User: A lone tryptophan sits among the loop residues of this site, on a PAS domain-containing protein from Chitinophaga.

Target: MKKDSVTTPVTALPFNLFDQELSENGIGCHTMLEAFPAAAYICDMDGHVRIFNHLAIHLFGRMPATGTDKWCMSLKTFSPSGKLLQPEEFPVACTIQQQRPYAGKAIIIEKPDGSRRMLEVNTSLLYNHRHQPVAVMCVARPPLTSSDWLATSV

Starting nanobody, numbered sequentially along its chain: QVQLVESGGGLVQAGGSLRLSCAASERTLSNYRMGWFRQAPGKEREFVAAISRSGRDTDYADSVKGRFTISRDNNKNTISLQMNSLKPEDTAVYYCAASRLFGTARREESYNHWGQGTQVTVSS

Co-folded model of the target and the binder:
């Protein structure tokens, strides 16, 4: 038996099932995203956060508010230089406008307790069965630490 | 580039209905926010309706709210404007507009792609 069945990322969902859940109810995609082994959330093409997993809730320290959170799960998001991001500067917004993924984009989020944290974000377009972009998946993680960096550089 | 083409205009009696469509060649509209504007003779072009990329958010001018419905159809790659309870003051050339950039839905300056327009005439 040679068949490999390890395709588990949300981006591997059938386009028509995924598009239906985003536009009609969104419930089934949450279940599959919750099984995803990294902090992840999905924005619609308007930038609204629609689907997110428990790892993302823990990483950002909050749950997105229905109908108000755009681009990211944090309320305040900064560039690596500390400048508050404008809407068009968010990695999700860049992906929508440029119609391409971004990898390793650094942001600084402010958690509800006022603490700040640098994250690296990867974005990917999600497509329906007619190859039309319908959403953006965002995977977030802390960046490599100094010890991780030293181990890689050796 | 997106090229927009409106259709569905025509002559209709007051109280009647028309459905306008806007289609694009060679590019999917799903990453574009879309709007309808209209211009009566001798008047400035005015906002009619707008729809977000996802189709979940819509906006309408007060003069058409409750009578007009904007929608989008990803399967047909089209944007539509259903116009009900038409009045003579709805007589105008109707333009479809699109932008890939984020911006204010009601302002024509926020849209950088425009169709040629389709005439709607409502007789009393």
């Amino acid at each position: 038996m040679k068949k490999d069945s390890v395709t588990t990322p949300v981006t591997a969902l059938p386009f028509n099932l995924f598009d239906q859940e985003l536009s009609e109810n969104g419930i089934g995609c949450h279940t599959m995203l919750e099984a995803f082994p990294a902090a992840a959330y999905i924005c619609d093409m308007d930038g609204h956060v629609r689907i997110f997993n428990h790892l993302a809730i823990h990483l950002f320290g909050r749950m997105p508010a229905t109908g108000t959170d755009k681009w990211c799960m944090s309320l305040k998001t900064f560039s690596p230089s500390g400048k508050l991001l404008q809407p068009e500067e968010f990695p999700v917004a860049c992906t929508i406008q440029q119609q391409r993924p971004y990898a390793g984009k650094a942001i600084i989020i402010e958690k509800p307790d006022g603490s700040r944290r640098m994250l690296e974000v990867n974005t990917s377009l999600l497509y329906n069965h007619r190859h039309q972009p319908v959403a953006v998946m965002c995977v977030a993680r802390p960046p490599l630490t100094s010890s991780d960096w030293l181990a890689t550089s050796v | 580039q997106v090229q927009l083409v409106e259709s569905g205009g025509g002559l209709v009696q007051a109280g009647g209905s028309l459905r306008l469509s806007c289609a694009a060649s060679e590019r999917t509209l799903s990453n574009y926010r879309m709007g309808w504007f209209r211009q009566a003779p001798g008047k400035e072009r005015e906002f009619v309706a707008a729809i977000s990329r996802s189709g979940r958010d819509t906006d309408y001018a007060d003069s058409v709210k409750g009578r007009f419905t904007i929608s989008r159809d990803n399967n047909k790659n089209t944007i539509s404007l259903q116009m009900n309870s038409l009045k003579p003051e709805d007589t105008a050339v109707y333009y479809c507009a699109a932008s890939r950039l984020f911006g204010t839905a009601r302002r024509e300056e926020s849209y950088n792609h425009w169709g040629q327009g389709t005439q709607v005439t409502v007789s009393s």

How do they meet?

Model: The binder's CDR2 loop lies against target Asp44, Met45 and Asp46, its CDR1 meets target Gln99 and Pro133, and its CDR3 reaches target Trp71 and the helix bearing Gln97. Every structure here is modelled, so each verdict on binding is a prediction rather than a measurement.

User: What does Asp57Ser do? This CDR2 aspartate sits near the like charge of target Asp46.

Model: It is predicted to be damaging, so the starting design stays. The variant has no reliable pose, and the contacts do not explain why removing an apparent repulsion should hurt.

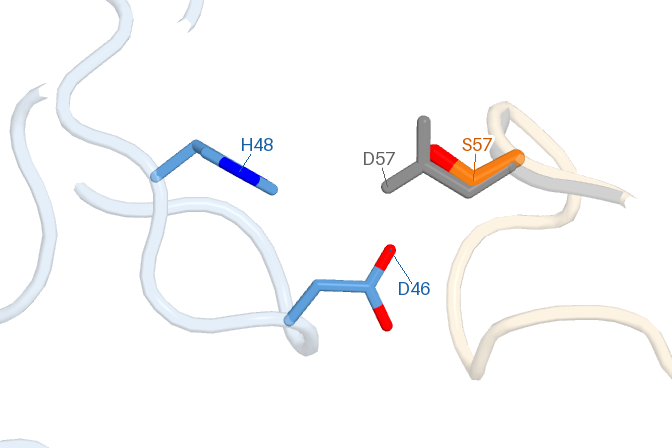
Asp57Ser on the earlier pose, with the old side chain gray, the new one orange, and target Asp46 and His48 blue. Throughout, dashed lines are the polar contacts of just the one model drawn; the description keeps to bonds found in a majority of the models.

User: What about Ser52Tyr + Arg53Gln + Arg56Phe + Leu101Val? Binder Ser52 and the Arg53 backbone hydrogen-bond to target Asp46, Arg53 rests on target Met45 and Ile96, Arg56 pairs with target Asp44, and Leu101 grazes target Gln97.

Model: This variant is a poorer predicted binder than the start and cannot be placed with confidence. Disturbing CDR2's polar contacts may be the cause, but no single substitution can be blamed.

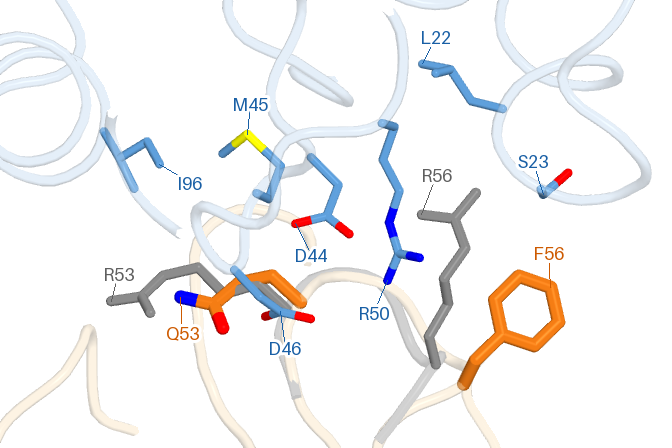
Arg53Gln + Arg56Phe on the earlier pose, with target Asp44, Met45, Asp46 and Ile96.

User: And Arg100Asn in CDR3, where the arginine hydrogen-bonds to the backbone of target Gln97?

Model: That gives a better predicted binder, now the best design so far. Asn100 bonds to target Gln97 through its own backbone. Binder Phe102 trades target Ile96 for Pro87 and Glu88, and binder Arg56 settles against target Arg50. The shorter side chain may let the loops seat differently.

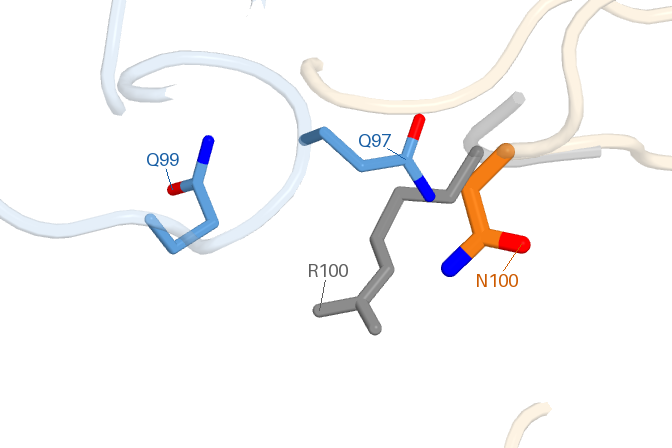
Arg100Asn beside target Gln97 and Gln99.

User: Binder Arg56 now touches target Leu22, Ser23 and Arg50, besides its salt bridge to Asp44. How does Arg56Val fare?

Model: It is predicted to be very damaging, and no dependable pose emerges. Short, uncharged valine cannot form the salt bridge, which probably accounts for much of the loss.

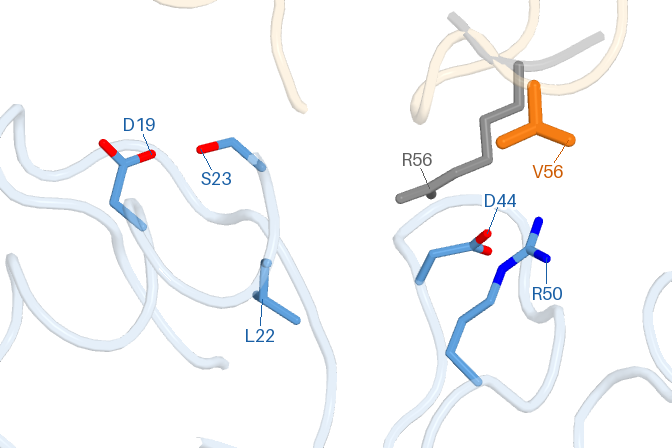
Arg56Val with target Leu22, Ser23, Asp44 and Arg50.

User: Binder Leu101 has no lasting target contact in this design. What happens with Leu101Asn?

Model: The substitution is predicted to be tolerated, leaving things about level, and is not carried forward. Asn101 only brushes target Gln97, while binder Asn31 loses target Met45 and Gln99, and binder Phe102 loses target Pro87.

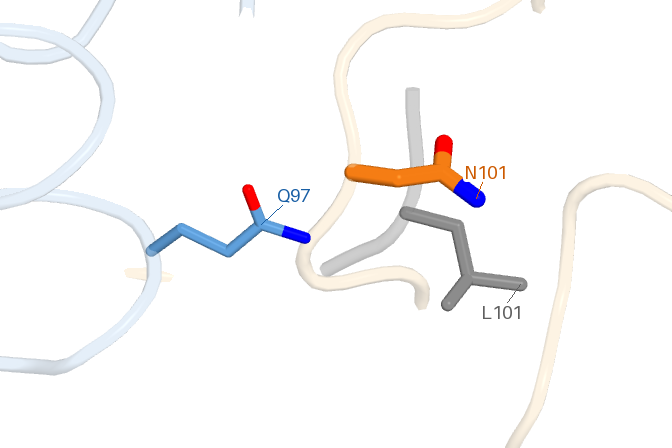
Leu101Asn next to target Gln97.

User: How about Asn31Tyr + Asp57Ser + Ser99Thr + Thr104Ser? In CDR1, Asn31 touches target Met45 and hydrogen-bonds to target Gln99. Binder Asp57 is near target Asp46, and the two CDR3 residues have no regular partner.

Model: This is a far better predicted binder and becomes the best design so far, retaining Asn100. Tyr31 lies across target Met45, Ile96, Gln99, Leu125 and Pro133, while the other new residues make no lasting contact. Binder Ser30 and Tyr32 gain hydrogen bonds to target Gln132 and Gln99, respectively, though backbone bonds involving binder Ser30, Asn74 and Asn75 disappear. A ring covering a largely hydrophobic patch is a plausible reason, but this variant cannot separate the substitutions.

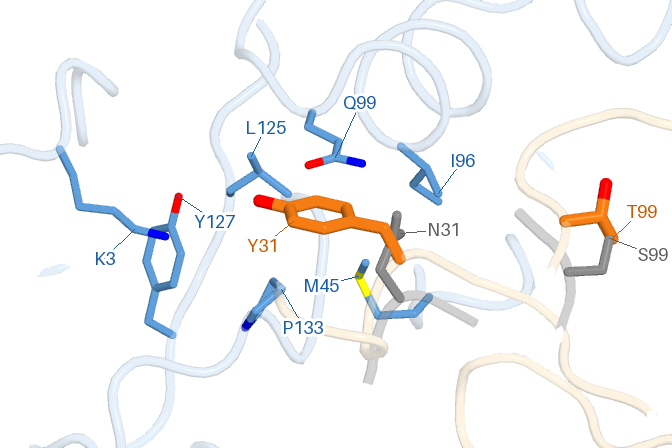
Asn31Tyr + Ser99Thr with target Met45, Ile96, Gln99, Leu125 and Pro133.

User: From there, what of Leu29Ile + Tyr31Asn + Ser57Asp + Asn100Arg? Binder Tyr31 covers that patch, Asn100 grazes target Gln97, and Leu29 and Ser57 have no regular partner.

Model: Together they are predicted to be very damaging. Asn31 reaches only target Gln99, Asp57 again neighbours target Asp46, Arg100 skims target Gln97 and Gln99, and Ile29 stays uninvolved. Lost ring packing may contribute, along with the lost bonds from binder Thr28 and Ser30 to target Gln132.

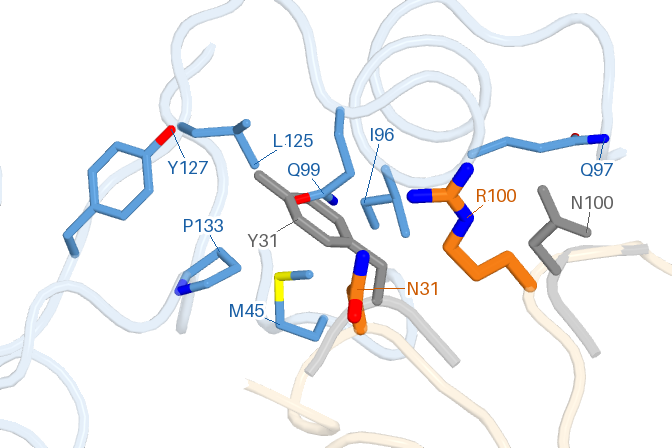
Tyr31Asn + Asn100Arg with target Met45, Gln97, Gln99 and Pro133.

User: What if Tyr31His alone puts a different ring on that patch?

Model: The result is a much poorer predicted binder, with no trustworthy pose. Histidine is smaller and more polar, so it probably covers target Met45, Leu125 and Pro133 less well.

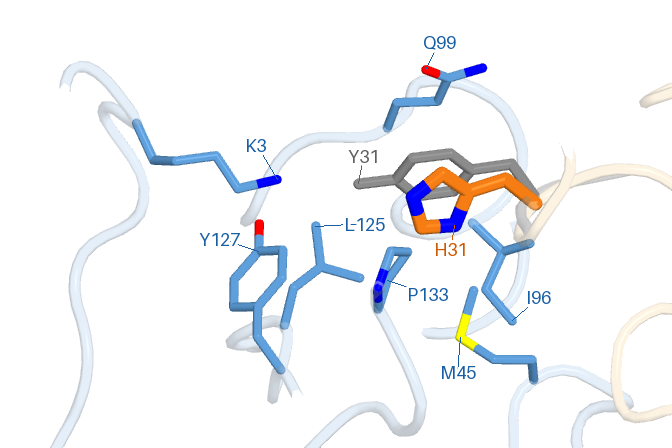
Tyr31His on the earlier pose, with target Met45, Ile96, Leu125 and Pro133.

User: Binder Arg56 pairs with target Asp44 but also lies near the positive target Arg50. What does Arg56Glu do?

Model: Reversing the charge is predicted to be highly damaging, and the pose becomes uncertain. As with valine, losing the Asp44 pairing seems to outweigh any relief near Arg50, and glutamate may add repulsion.

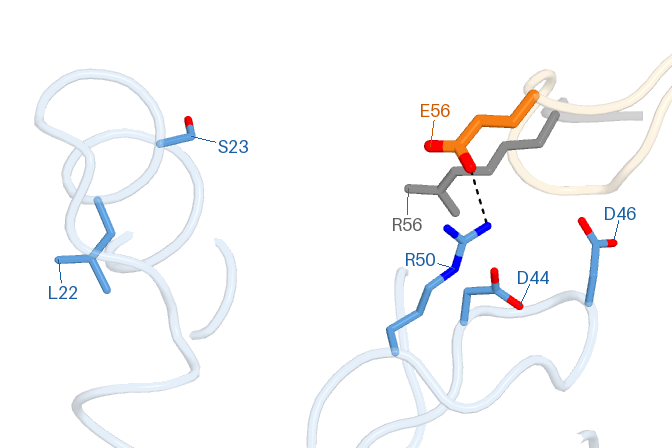
Arg56Glu with target Asp44, Asp46 and Arg50.

User: And Ser54Lys? This CDR2 serine hydrogen-bonds to target Asp46 through both backbone and side chain.

Model: It makes a far poorer predicted binder that cannot be reliably positioned. Although lysine complements the aspartate's charge, this spot probably needs a small hydroxyl at close range.

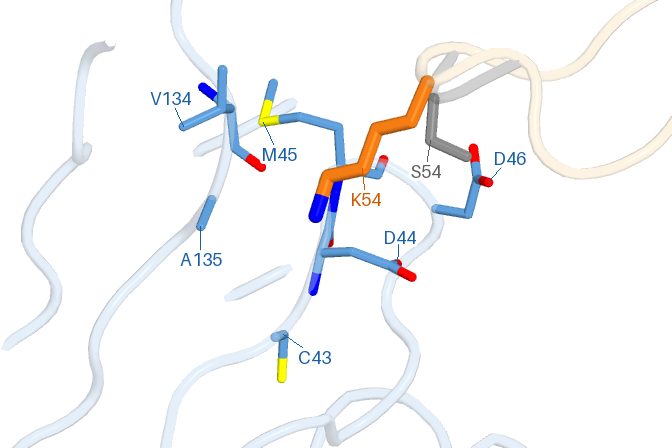
Ser54Lys on the earlier pose, with target Asp44, Met45 and Asp46.

User: What about Tyr31Leu + Ser52Thr + Arg56Gln + Phe102Tyr? The old residues meet, in order, the target's hydrophobic patch, Asp46, Asp44, and the surface formed by Trp71, Pro87, Glu88 and Ala93.

Model: This combination is predicted to be severely damaging. No clear pose results, and with all three loops altered, the cause cannot be narrowed down.

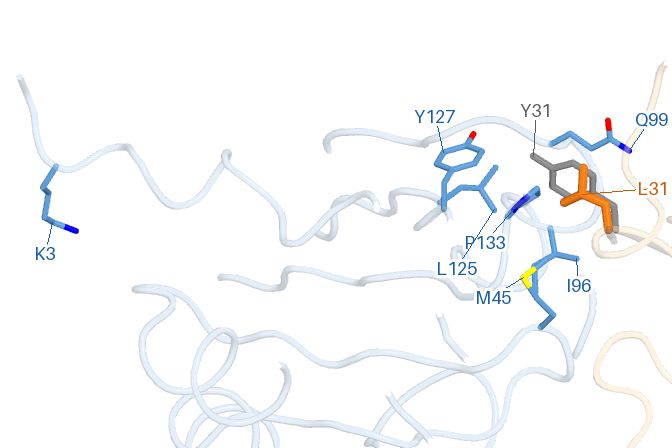
Tyr31Leu with target Met45, Ile96, Leu125 and Pro133.

User: And Thr28Phe + Tyr31Gln + Arg56Gln + Phe102His? Binder Thr28 hydrogen-bonds to target Gln132, and the others have the partners just described.

Model: Again the variant is a much poorer predicted binder without a settled pose. Giving up hydrophobic rings and the salt bridge together is a likely reason, though their shares are unknown.

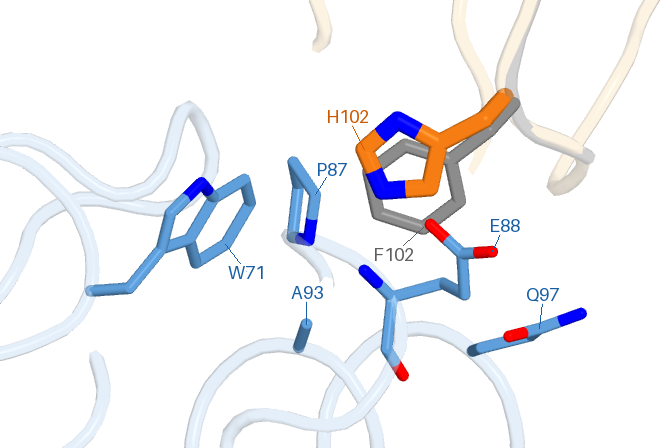
Phe102His on the earlier pose, with target Trp71, Pro87, Glu88 and Ala93.

User: What does Leu101Asn do in the design carrying Tyr31, where the leucine lightly touches target Gln97?

Model: Here it is predicted to be advantageous, and it joins the best design so far. Asn101 now hydrogen-bonds to target Gln97. Since the same substitution made little difference earlier, the intervening changes may have positioned the loop to use its amide.

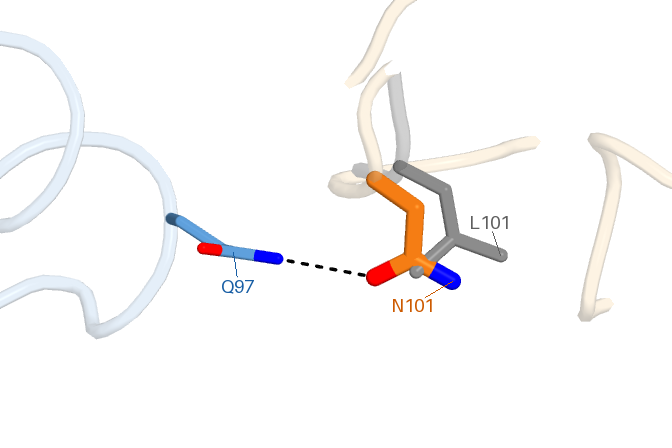
Leu101Asn beside target Gln97.

User: How does Arg53Asp fare? The arginine leans on target Met45 and Ile96, and its backbone bonds to target Asp46.

Model: It is predicted to be very damaging, leaving the placement unresolved. Aspartate probably lacks the reach for that packing, and it brings negative charge toward the target's acidic loop.

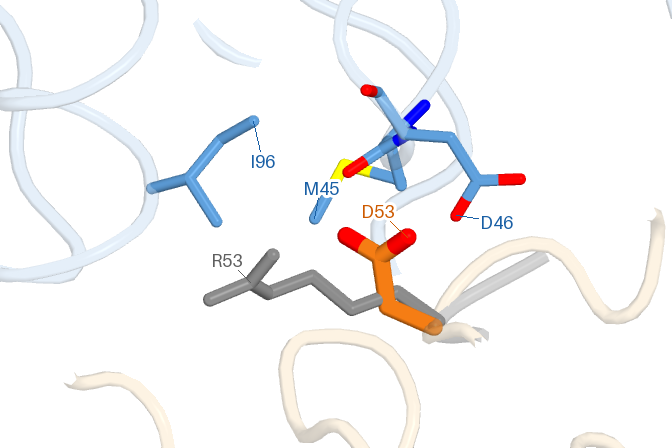
Arg53Asp on the earlier pose, with target Met45, Asp46 and Ile96.

User: What of Tyr31Asn + Arg56Gly + Ser57Asp + Asn100Arg? Binder Tyr31 covers the patch, Arg56 pairs with target Asp44, Ser57 has no regular partner, and Asn100 bonds to the backbone of target Gln97.

Model: A far poorer predicted binder results. Arg100 keeps that backbone bond, but Asn31 touches only target Gln99, Gly56 has no lasting contact, and Asp57 sits near target Asp46. Lost packing and charge pairing probably both matter.

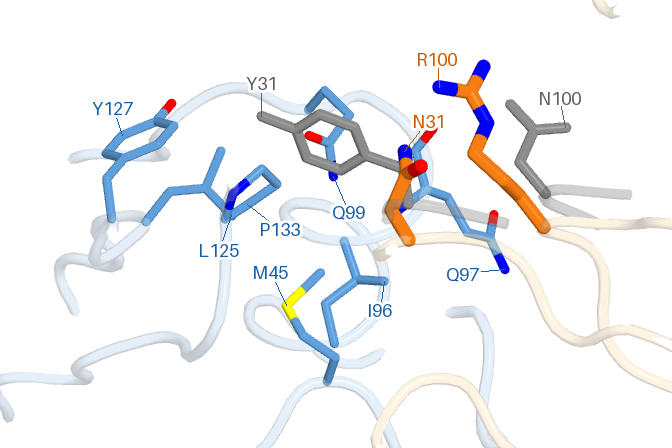
Tyr31Asn + Asn100Arg with target Met45, Gln97, Gln99 and Leu125.

User: And Tyr31Asn by itself, with the tyrosine resting on target Met45, Gln99, Leu125 and Pro133?

Model: Even alone, it is predicted to be highly damaging, and no convincing pose appears. This isolates position 31 and supports the inference that tyrosine supplied much of the earlier combined gain.

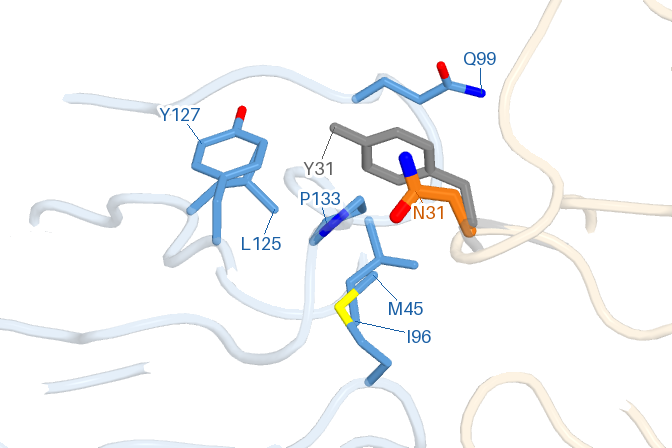
Tyr31Asn on the earlier pose, with target Met45, Gln99, Leu125 and Pro133.

User: Which design is best overall?

Model: The one carrying Asn31Tyr + Asp57Ser + Ser99Thr + Arg100Asn + Leu101Asn + Thr104Ser. It is a far better predicted binder than the start, with a confidently modelled interface.

Final sequence: QVQLVESGGGLVQAGGSLRLSCAASERTLSYYRMGWFRQAPGKEREFVAAISRSGRSTDYADSVKGRFTISRDNNKNTISLQMNSLKPEDTAVYYCAATNNFGSARREESYNHWGQGTQVTVSS

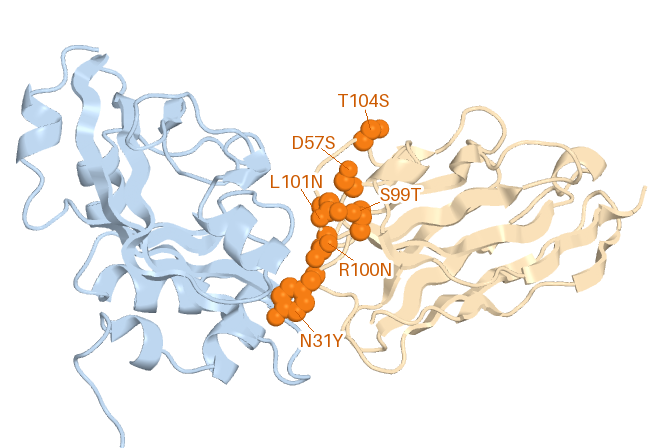
The final complex, with the target pale blue, the binder pale orange, and side chains that differ from the start as orange spheres.

User: What does this target want from a binder?

Model: The predictions favor tyrosine at binder position 31, covering target Met45, Leu125 and Pro133, with neighbouring hydroxyls bonding to target Gln99 and Gln132. In CDR2, they favor a small serine at 54 for target Asp46, a long arginine at 53 against target Met45 and Ile96, and a positive arginine at 56 for target Asp44. In CDR3, asparagines at 100 and 101 suit target Gln97, the latter depending on context. Binder Ser52 also bonds to target Asp46, and binder Phe102 lies against target Trp71, though neither is varied alone.

The predictions disfavor smaller polar residues at 31, acids at 53 or 56, loss of the charge at 56, and a long lysine at 54. They also caution against removing a like charge on sight, since Asp57Ser alone makes the starting design a poorer predicted binder.